# Nanobody design against a Magnetospirillum integrase DNA-binding domain protein

The target is an integrase DNA-binding domain-containing protein from an unclassified Magnetospirillum.

Target sequence: MAKKSAHGEAFLTYFHAKRGVLMSCHEDGVTLYRTPFSNGWKLFARKKADWTIEDWKAAKRRSAEQQPWWAREIRTLPSRATLQRWLEDSMCEATCGADVEHDGYGPGGSPSWLLALHLI

Starting nanobody, numbered sequentially: QVQLVESGGGLAQAGGSLRLSCAASGRINDDYLMAWFRQPPGKEREFVAAGLWGGSRGYYADSVKGRFTISRDNAKNTVYLQMNSLKPEDTAVYYCAAVDLSYDSPDGPLRYWGQGTQVTVSS

Here is the predicted structure of the unmutated complex.
């Protein structure tokens, strides 16, 4: 079931690779974040008053486009249960879906989810 | 709050062994991921080994697999890194880390670091 916030549906969802979190950008100028351990979406930032909404939205789209190639297609995160299972298993998944060692990379160079989320 | 203190570093000969300890003060529970990292001279910090506090399996970087073993003693609130068959390339400052998997932040996971302990392996 898709989660909804007080800010409606996002116009943009992207994975912020440096932070290891998923971002949700909304028409009202709000950016929310979440991790696999969040209880829903949490406030990250609000648009500054001196920006137009259209310039702000364009800036957010540029931020999403500047993420590493492997992060650009990420729209969802593994569940807490999935991460805990991987942490007790000999293997996990890379962000591309391939089975990899915990500090490994998939065939195209996508990091393991543990690396992408900065857990290791 | 968790504080981590490493000990057990020092000088070893190639082929030798050392055991590092990481004593935790504060609450550690089954949702903590305990890890060892190292920073070789002039290089960035790299992953060495990790395991869940509540789990039985450790996992390791390829460069140390089969030589290093992570373990813990719940009574002492301590994590160990047994380092066997040491090589000169294992020379680094070794850091213990703890990640609270129940905590979330826009800056990434909440991670605690020790101060580090120097390991030097002579050829």
């Amino acid at each position: 079931m898709a989660k909804k916030s007080a800010h409606g549906e996002a116009f943009l969802t992207y994975f912020h690779a440096k932070r290891g979190v998923l971002m949700s950008c909304h028409e009202d100028g709000v950016t929310l974040y979440r991790t696999p351990f969040s209880n829903g979406w949490k406030l990250f930032a609000r648009k500054k008053a001196d920006w137009t909404i259209e310039d702000w939205k364009a800036a957010k789209r540029r931020s999403a486009e500047q993420q590493p190639w492997w992060a650009r297609e990420i729209r969802t995160l593994p569940s807490r249960a999935t991460l805990q299972r991987w942490l007790e298993d000999s293997m996990c998944e890379a962000t591309c879906g391939a089975d990899v060692e915990h500090d490994g990379y998939g065939p195209g160079g996508s990091p393991s989810w543990l690396l992408a989320l900065h857990l290791i | 709050q968790v504080q981590l203190v490493e000990s057990g570093g020092g000088l070893a000969q190639a082929g030798g062994s050392l055991r590092l300890s990481c004593a935790a003060s504060g609450r550690i529970n089954d949702d903590y991921l305990m890890a060892w990292f190292r920073q070789p001279p002039g290089k960035e910090r790299e992953f060495v080994a990790a395991g869940l506090w509540g789990g039985s399996r450790g996992y390791y970087a390829d460069s140390v697999k089969g030589r290093f073993t992570i373990s813990r003693d719940n009574a002492k609130n301590t994590v160990y890194l047994q380092m066997n068959s040491l090589k000169p390339e294992d020379t680094a400052v070794y850091y213990c880390a703890a990640v609270d998997l129940s905590y979330d932040s826009p800056d990434g996971p909440l991670r605690y670091w020790g101060q580090g302990t120097q390991v030097t392996v002579s050829s």

All structures here are predicted, and the binding outcomes are computed from them rather than measured.

## The surface around target L87 and F37

Predicted affinity after L33->Y and L101->F stands far below that of the starting design, the first reference. In that design, CDR1's L33 rests on target L87 and L119, and CDR3's L101 on target F37. The variant has no reliable pose. Aromatic rings may be too bulky here, though either change could be responsible.

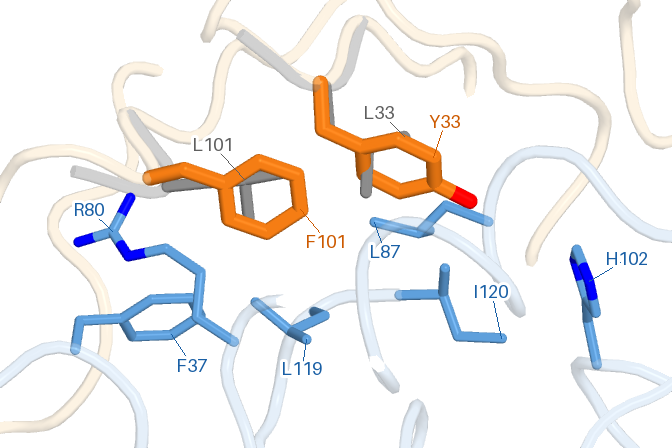
L33->Y and L101->F near target F37, L87 and L119, with old side chains gray, new ones orange and target residues blue. Each close-up shows one of several predicted models, with close polar atoms joined by dashes; the discussion ignores those that don't recur across predictions.

Given D31->I and L52->E, the variant is expected to fall far short of the reference. CDR1 loses the hydrogen bond from D31 to target Q84. In CDR2, L52 lies against target L87 and E88, so a glutamate there would face a hydrophobe and a like charge. That may explain why the binder adopts another pose, with E52 touching target S38 and pairing with K42.

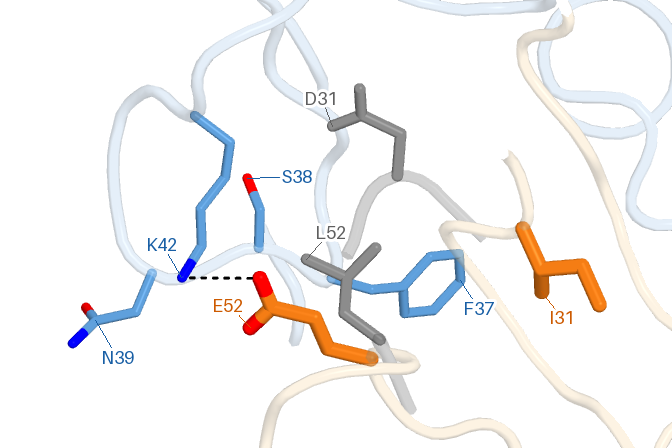
L52->E and D31->I near target S38 and K42, with the old binder laid onto the new pose.

After Y59->Q and L101->E, the binder is predicted to bind much more loosely. The Y59 ring in CDR2 covers target L87, H102 and L114, while L101 meets target F37. The model cannot place the variant with confidence, plausibly because polar groups replace nonpolar packing at both sites.

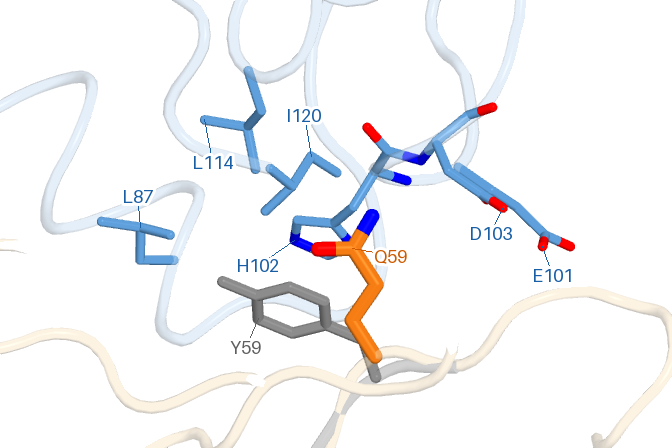
Y59->Q near target L87, H102 and L114, with the variant laid onto the earlier pose.

The S105->F, D107->T variant looks like a large step backward in the prediction. In CDR3, F105 only grazes target V21, Y33 and T35, as the serine does, and T107 gives up the salt bridge to target R19. Binder D104 also loses its hold on target T35 and its hydrogen bond to S38, and R57 leaves target D89. The ring appears to add nothing to offset these losses.

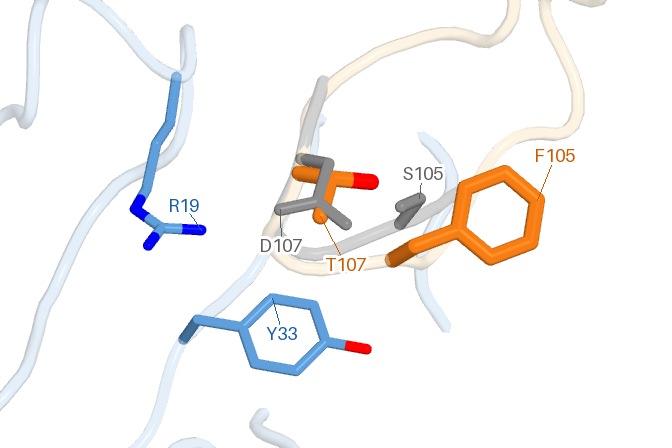
S105->F and D107->T beside target R19 and Y33.

Modelled affinity after Y59->R and L101->A stands far below that of the reference. No dependable pose emerges. Arginine brings charge to the tyrosine's site on target L87, and alanine is probably too short to reach target F37 as leucine does.

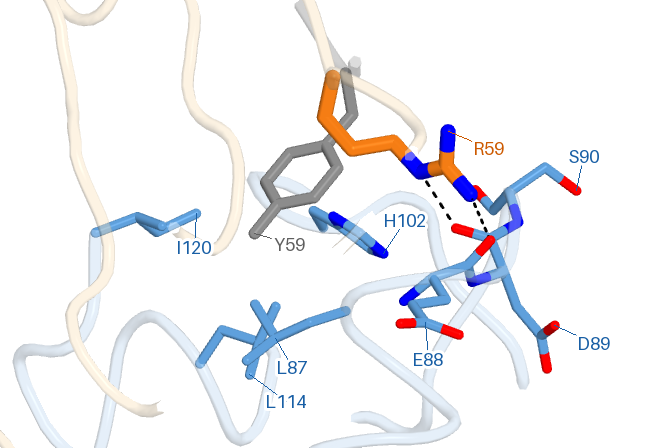
Y59->R near target L87, H102 and L114.

Given D31->I and L33->Q, the variant is expected to bind far more weakly than the reference. Its placement is uncertain. Isoleucine cannot make D31's hydrogen bond to target Q84, and glutamine offers an amide to target L87 and L119, so both CDR1 positions seem chemically mismatched.

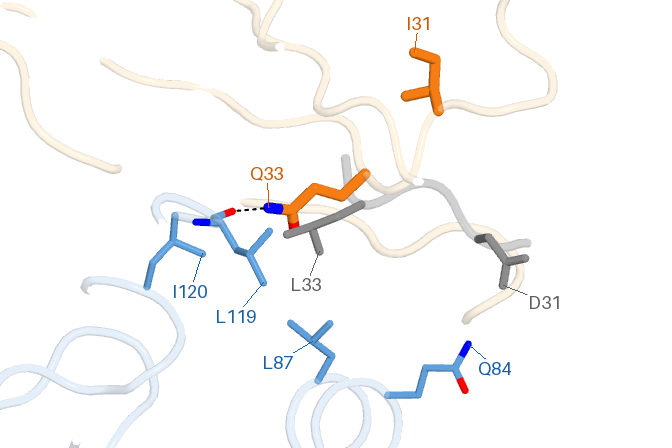
L33->Q and D31->I near target Q84, L87 and L119.

## The CDR3 loop and the CDR2 edge

After D104->F and P109->V, the binder is predicted to bind tighter. D104 touches target T35, with a hydrogen bond to S38 and a salt bridge to K42. F104 gives up those polar bonds but packs against the same residues and adds target Y33 and F37, suggesting that this patch suits a ring. V109 keeps the proline's contact with target H118 but loses L119. The pair shares the credit, and this variant becomes the reference.

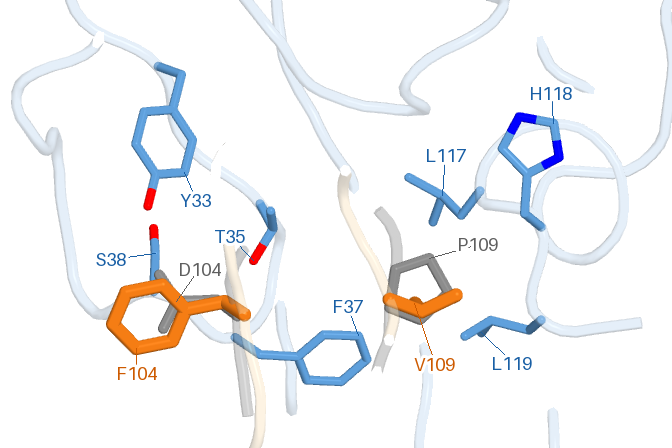
D104->F and P109->V beside target Y33, F37, S38 and H118.

The G55->K, R57->S, D107->N variant looks like a wash in the prediction. K55 forms a salt bridge with target E88, which glycine hardly reaches. However, S57 drops the arginine's hydrogen bond to the target E88 backbone and its contact with D89, and binder L52 leaves E88. N107 holds target R19 by a hydrogen bond instead of a salt bridge, and binder R111 gains target I120. Gains and losses may cancel, and the reference stays.

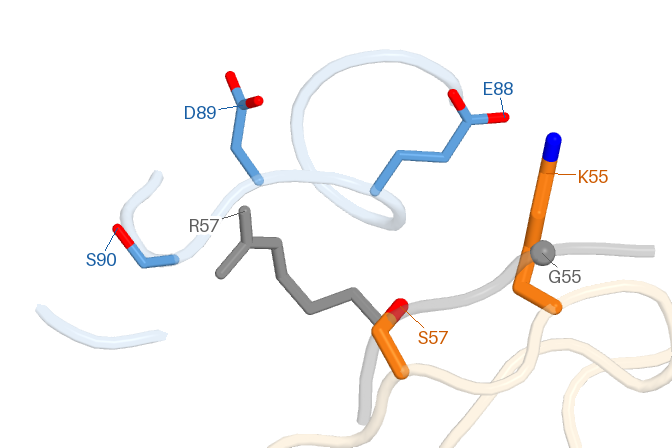
R57->S and G55->K beside target E88, D89 and S90.

Computed affinity after L52->E, Y59->E and D107->G stands far below that of the reference. The variant finds no convincing pose. Two carboxylates replace side chains that cover target L87, close to acidic E88, and glycine removes the salt bridge to target R19. Burying and crowding negative charge is a plausible cause.

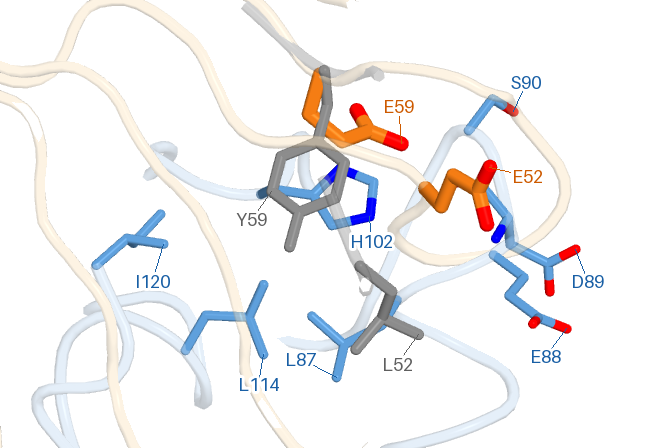
Y59->E and L52->E near target L87, E88 and D89, with the variant laid onto the earlier pose.

Given S102->N and P106->L, the variant is expected to fall well short of the reference. N102 gains a hydrogen bond to target R80, which serine only brushes. L106 still lies on target Y33 and F44 but lacks the proline's backbone hydrogen bond to R19, and binder L101 loses target L119. Proline's rigidity may be what shapes this part of CDR3.

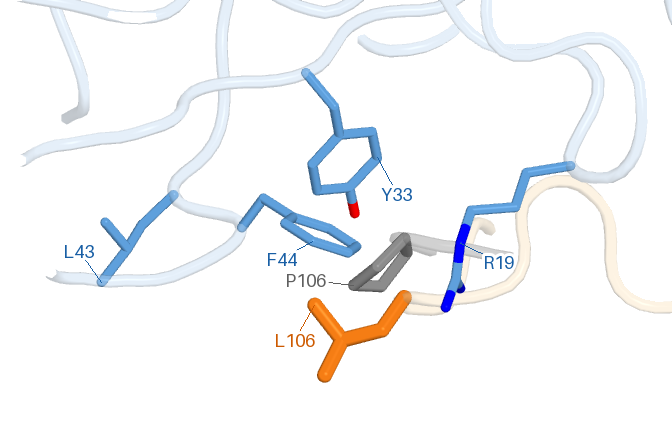
P106->L among target R19, Y33 and F44.

After G55->K, S102->T and D107->N, the binder is expected to bind more tightly. K55 leans on target E88, this time without a salt bridge, and N107 again hydrogen-bonds to target R19. T102 swaps a faint contact with target R80 for one with F37. Binder L101 shifts from target L119 to L87, and R57 leaves target D89. Compared with the earlier K55/N107 variant, this one keeps R57 and adds T102, but the contacts do not clearly explain the gain. It becomes the reference.

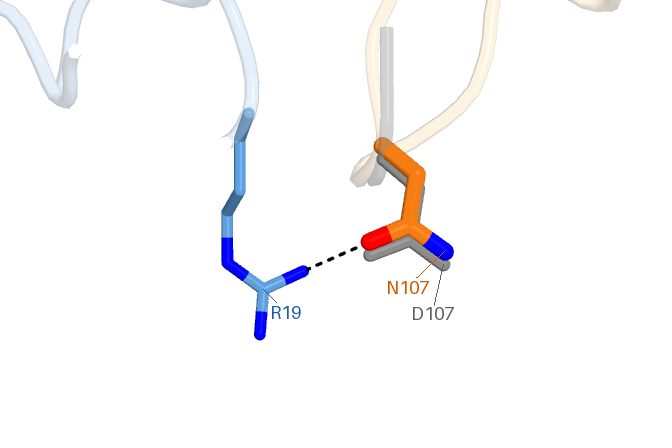
D107->N beside target R19.

## The center and rim of the interface

The L101->R, G108->F variant looks like a major setback in the prediction. L101 now sits against target F37 and L87, while G108 skims target R19, V21 and T35. No trustworthy pose results. A charge in the leucine's hydrophobic site seems unfavorable, and the ring could also distort CDR3.

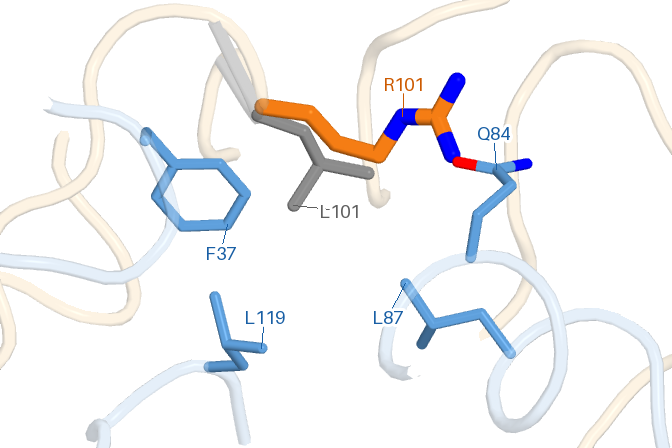
L101->R near target F37 and L87, with the variant laid onto the earlier pose.

Predicted affinity after R57->S and Y59->V stands above that of the reference. R57 by now only brushes target E88, D89 and S90, so serine sacrifices little. V59 keeps the packing on target L87 and H102 without the tyrosine's hydrogen bonds to the L87 and E88 backbone. Binder L52 gains target Q84, while L101 loses target L87 and F104 loses target Y33 and T35. A compact hydrophobe may let CDR2 seat better, though the contacts alone do not show why. Both changes carry into the new reference.

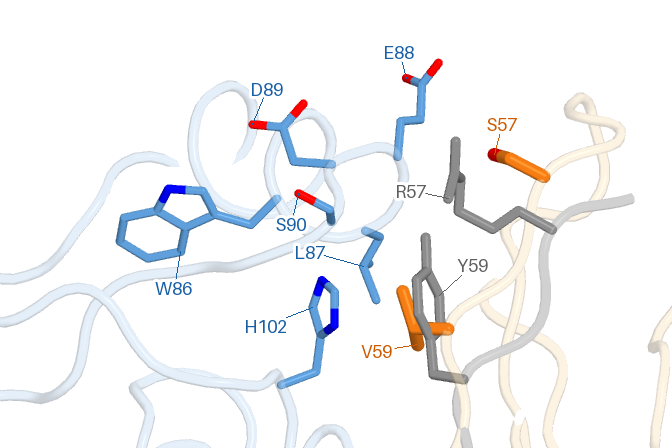
Y59->V and R57->S beside target L87, E88 and H102.

Given Y103->S, F104->W and N107->Y, the variant is expected to fall short of the reference. S103 loses the tyrosine's light touch on target F37. W104 keeps target F37 but trades S38 and K42 for T35, P36, L83, L117 and L119. Y107 lies on target F44 instead of hydrogen-bonding to R19, and binder V109 leaves target H118. The larger rings seem to pull CDR3 off its existing anchors.

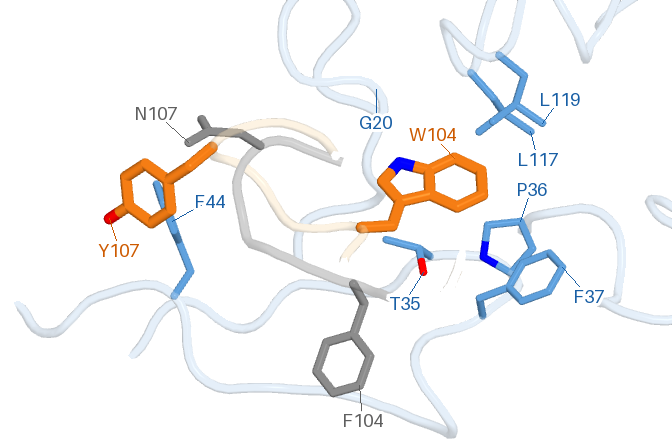
F104->W and N107->Y near target T35, F37, F44 and L119.

After P106->E, G108->F and V109->N, the binder is predicted to bind far more loosely. F108 spreads over target R19, V21, Y33 and F44, while E106 loses the proline's packing and backbone bond, only grazing Y33. N109 leaves target H118 for faint contacts with K18 and R19. Binder F104 comes away from target F37, S38 and K42. K55 pairs with target E88 and S57 touches it, but this apparently cannot offset the rearranged CDR3.

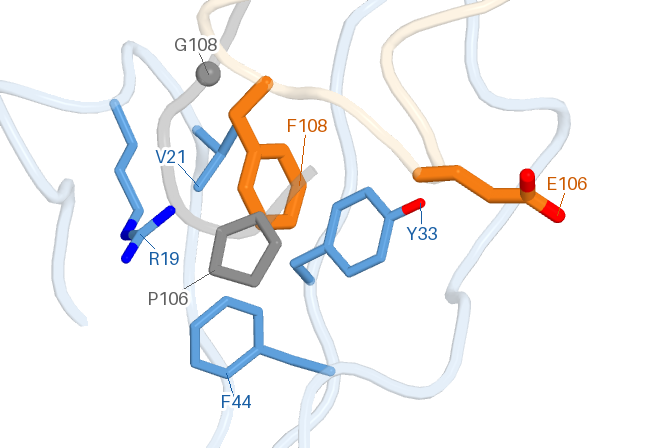
P106->E and G108->F near target R19, V21, Y33 and F44, with the old binder laid onto the new pose.

The V59->Y, V109->P variant looks like a step backward in the prediction. Both starting residues return, adding target L114 to the contacts at position 59 and target L119 at 109. Binder L101 and F104 regain target L87 and T35 respectively, while L52 loses target Q84. The broader contact does not explain the decline, but the result suggests that at least one valine is preferable. The reference stays.

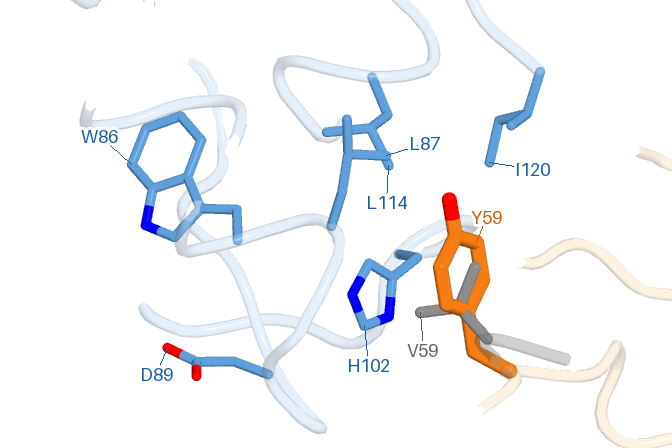
V59->Y near target L87, H102 and L114.

## What this target wants

The best design carries G55->K, R57->S, Y59->V, S102->T, D104->F, D107->N and P109->V. It has a confidently modelled interface and is predicted to bind far better than the start.

Final sequence: QVQLVESGGGLAQAGGSLRLSCAASGRINDDYLMAWFRQPPGKEREFVAAGLWGKSSGVYADSVKGRFTISRDNAKNTVYLQMNSLKPEDTAVYYCAAVDLTYFSPNGVLRYWGQGTQVTVSS

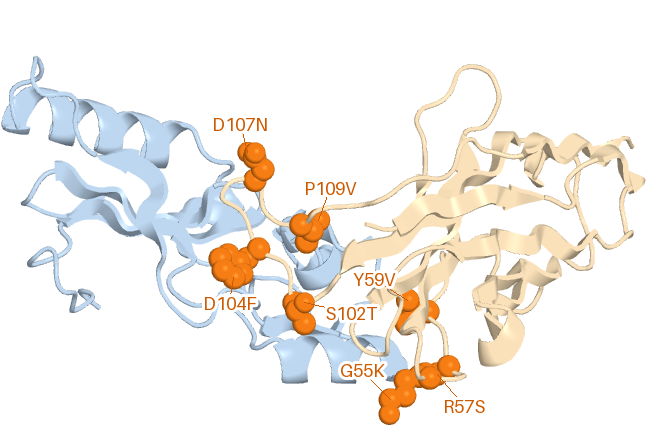
The final complex, with the target pale blue, the binder pale orange and side chains that differ from the start as orange spheres.

The predictions favor moderately sized aliphatic side chains at the center: binder L33, L52 and V59 around target L87, and L101 on target F37. Framework F37 and F47 cover target I120. In CDR3, the predictions favor a phenyl ring at 104 against target F37, S38 and K42, proline at 106 on target Y33 and F44, and valine at 109 by target H118.

Polar contacts complete the modelled interface. Binder D31 pairs with target R80, and K65 with target E101. K55 rests on target E88, and R111 hydrogen-bonds to the backbone of target H118 and L119. Position 107 does well with a hydrogen-bonding partner for target R19, even an uncharged one.

The predictions disfavor polar or charged residues at binder 33, 52, 59 and 101, any tested replacement of L101 or P106, and added rings at 105, 107 or 108. Every variant combines changes, so these preferences are inferences, and extra contacts alone do not mean tighter predicted binding.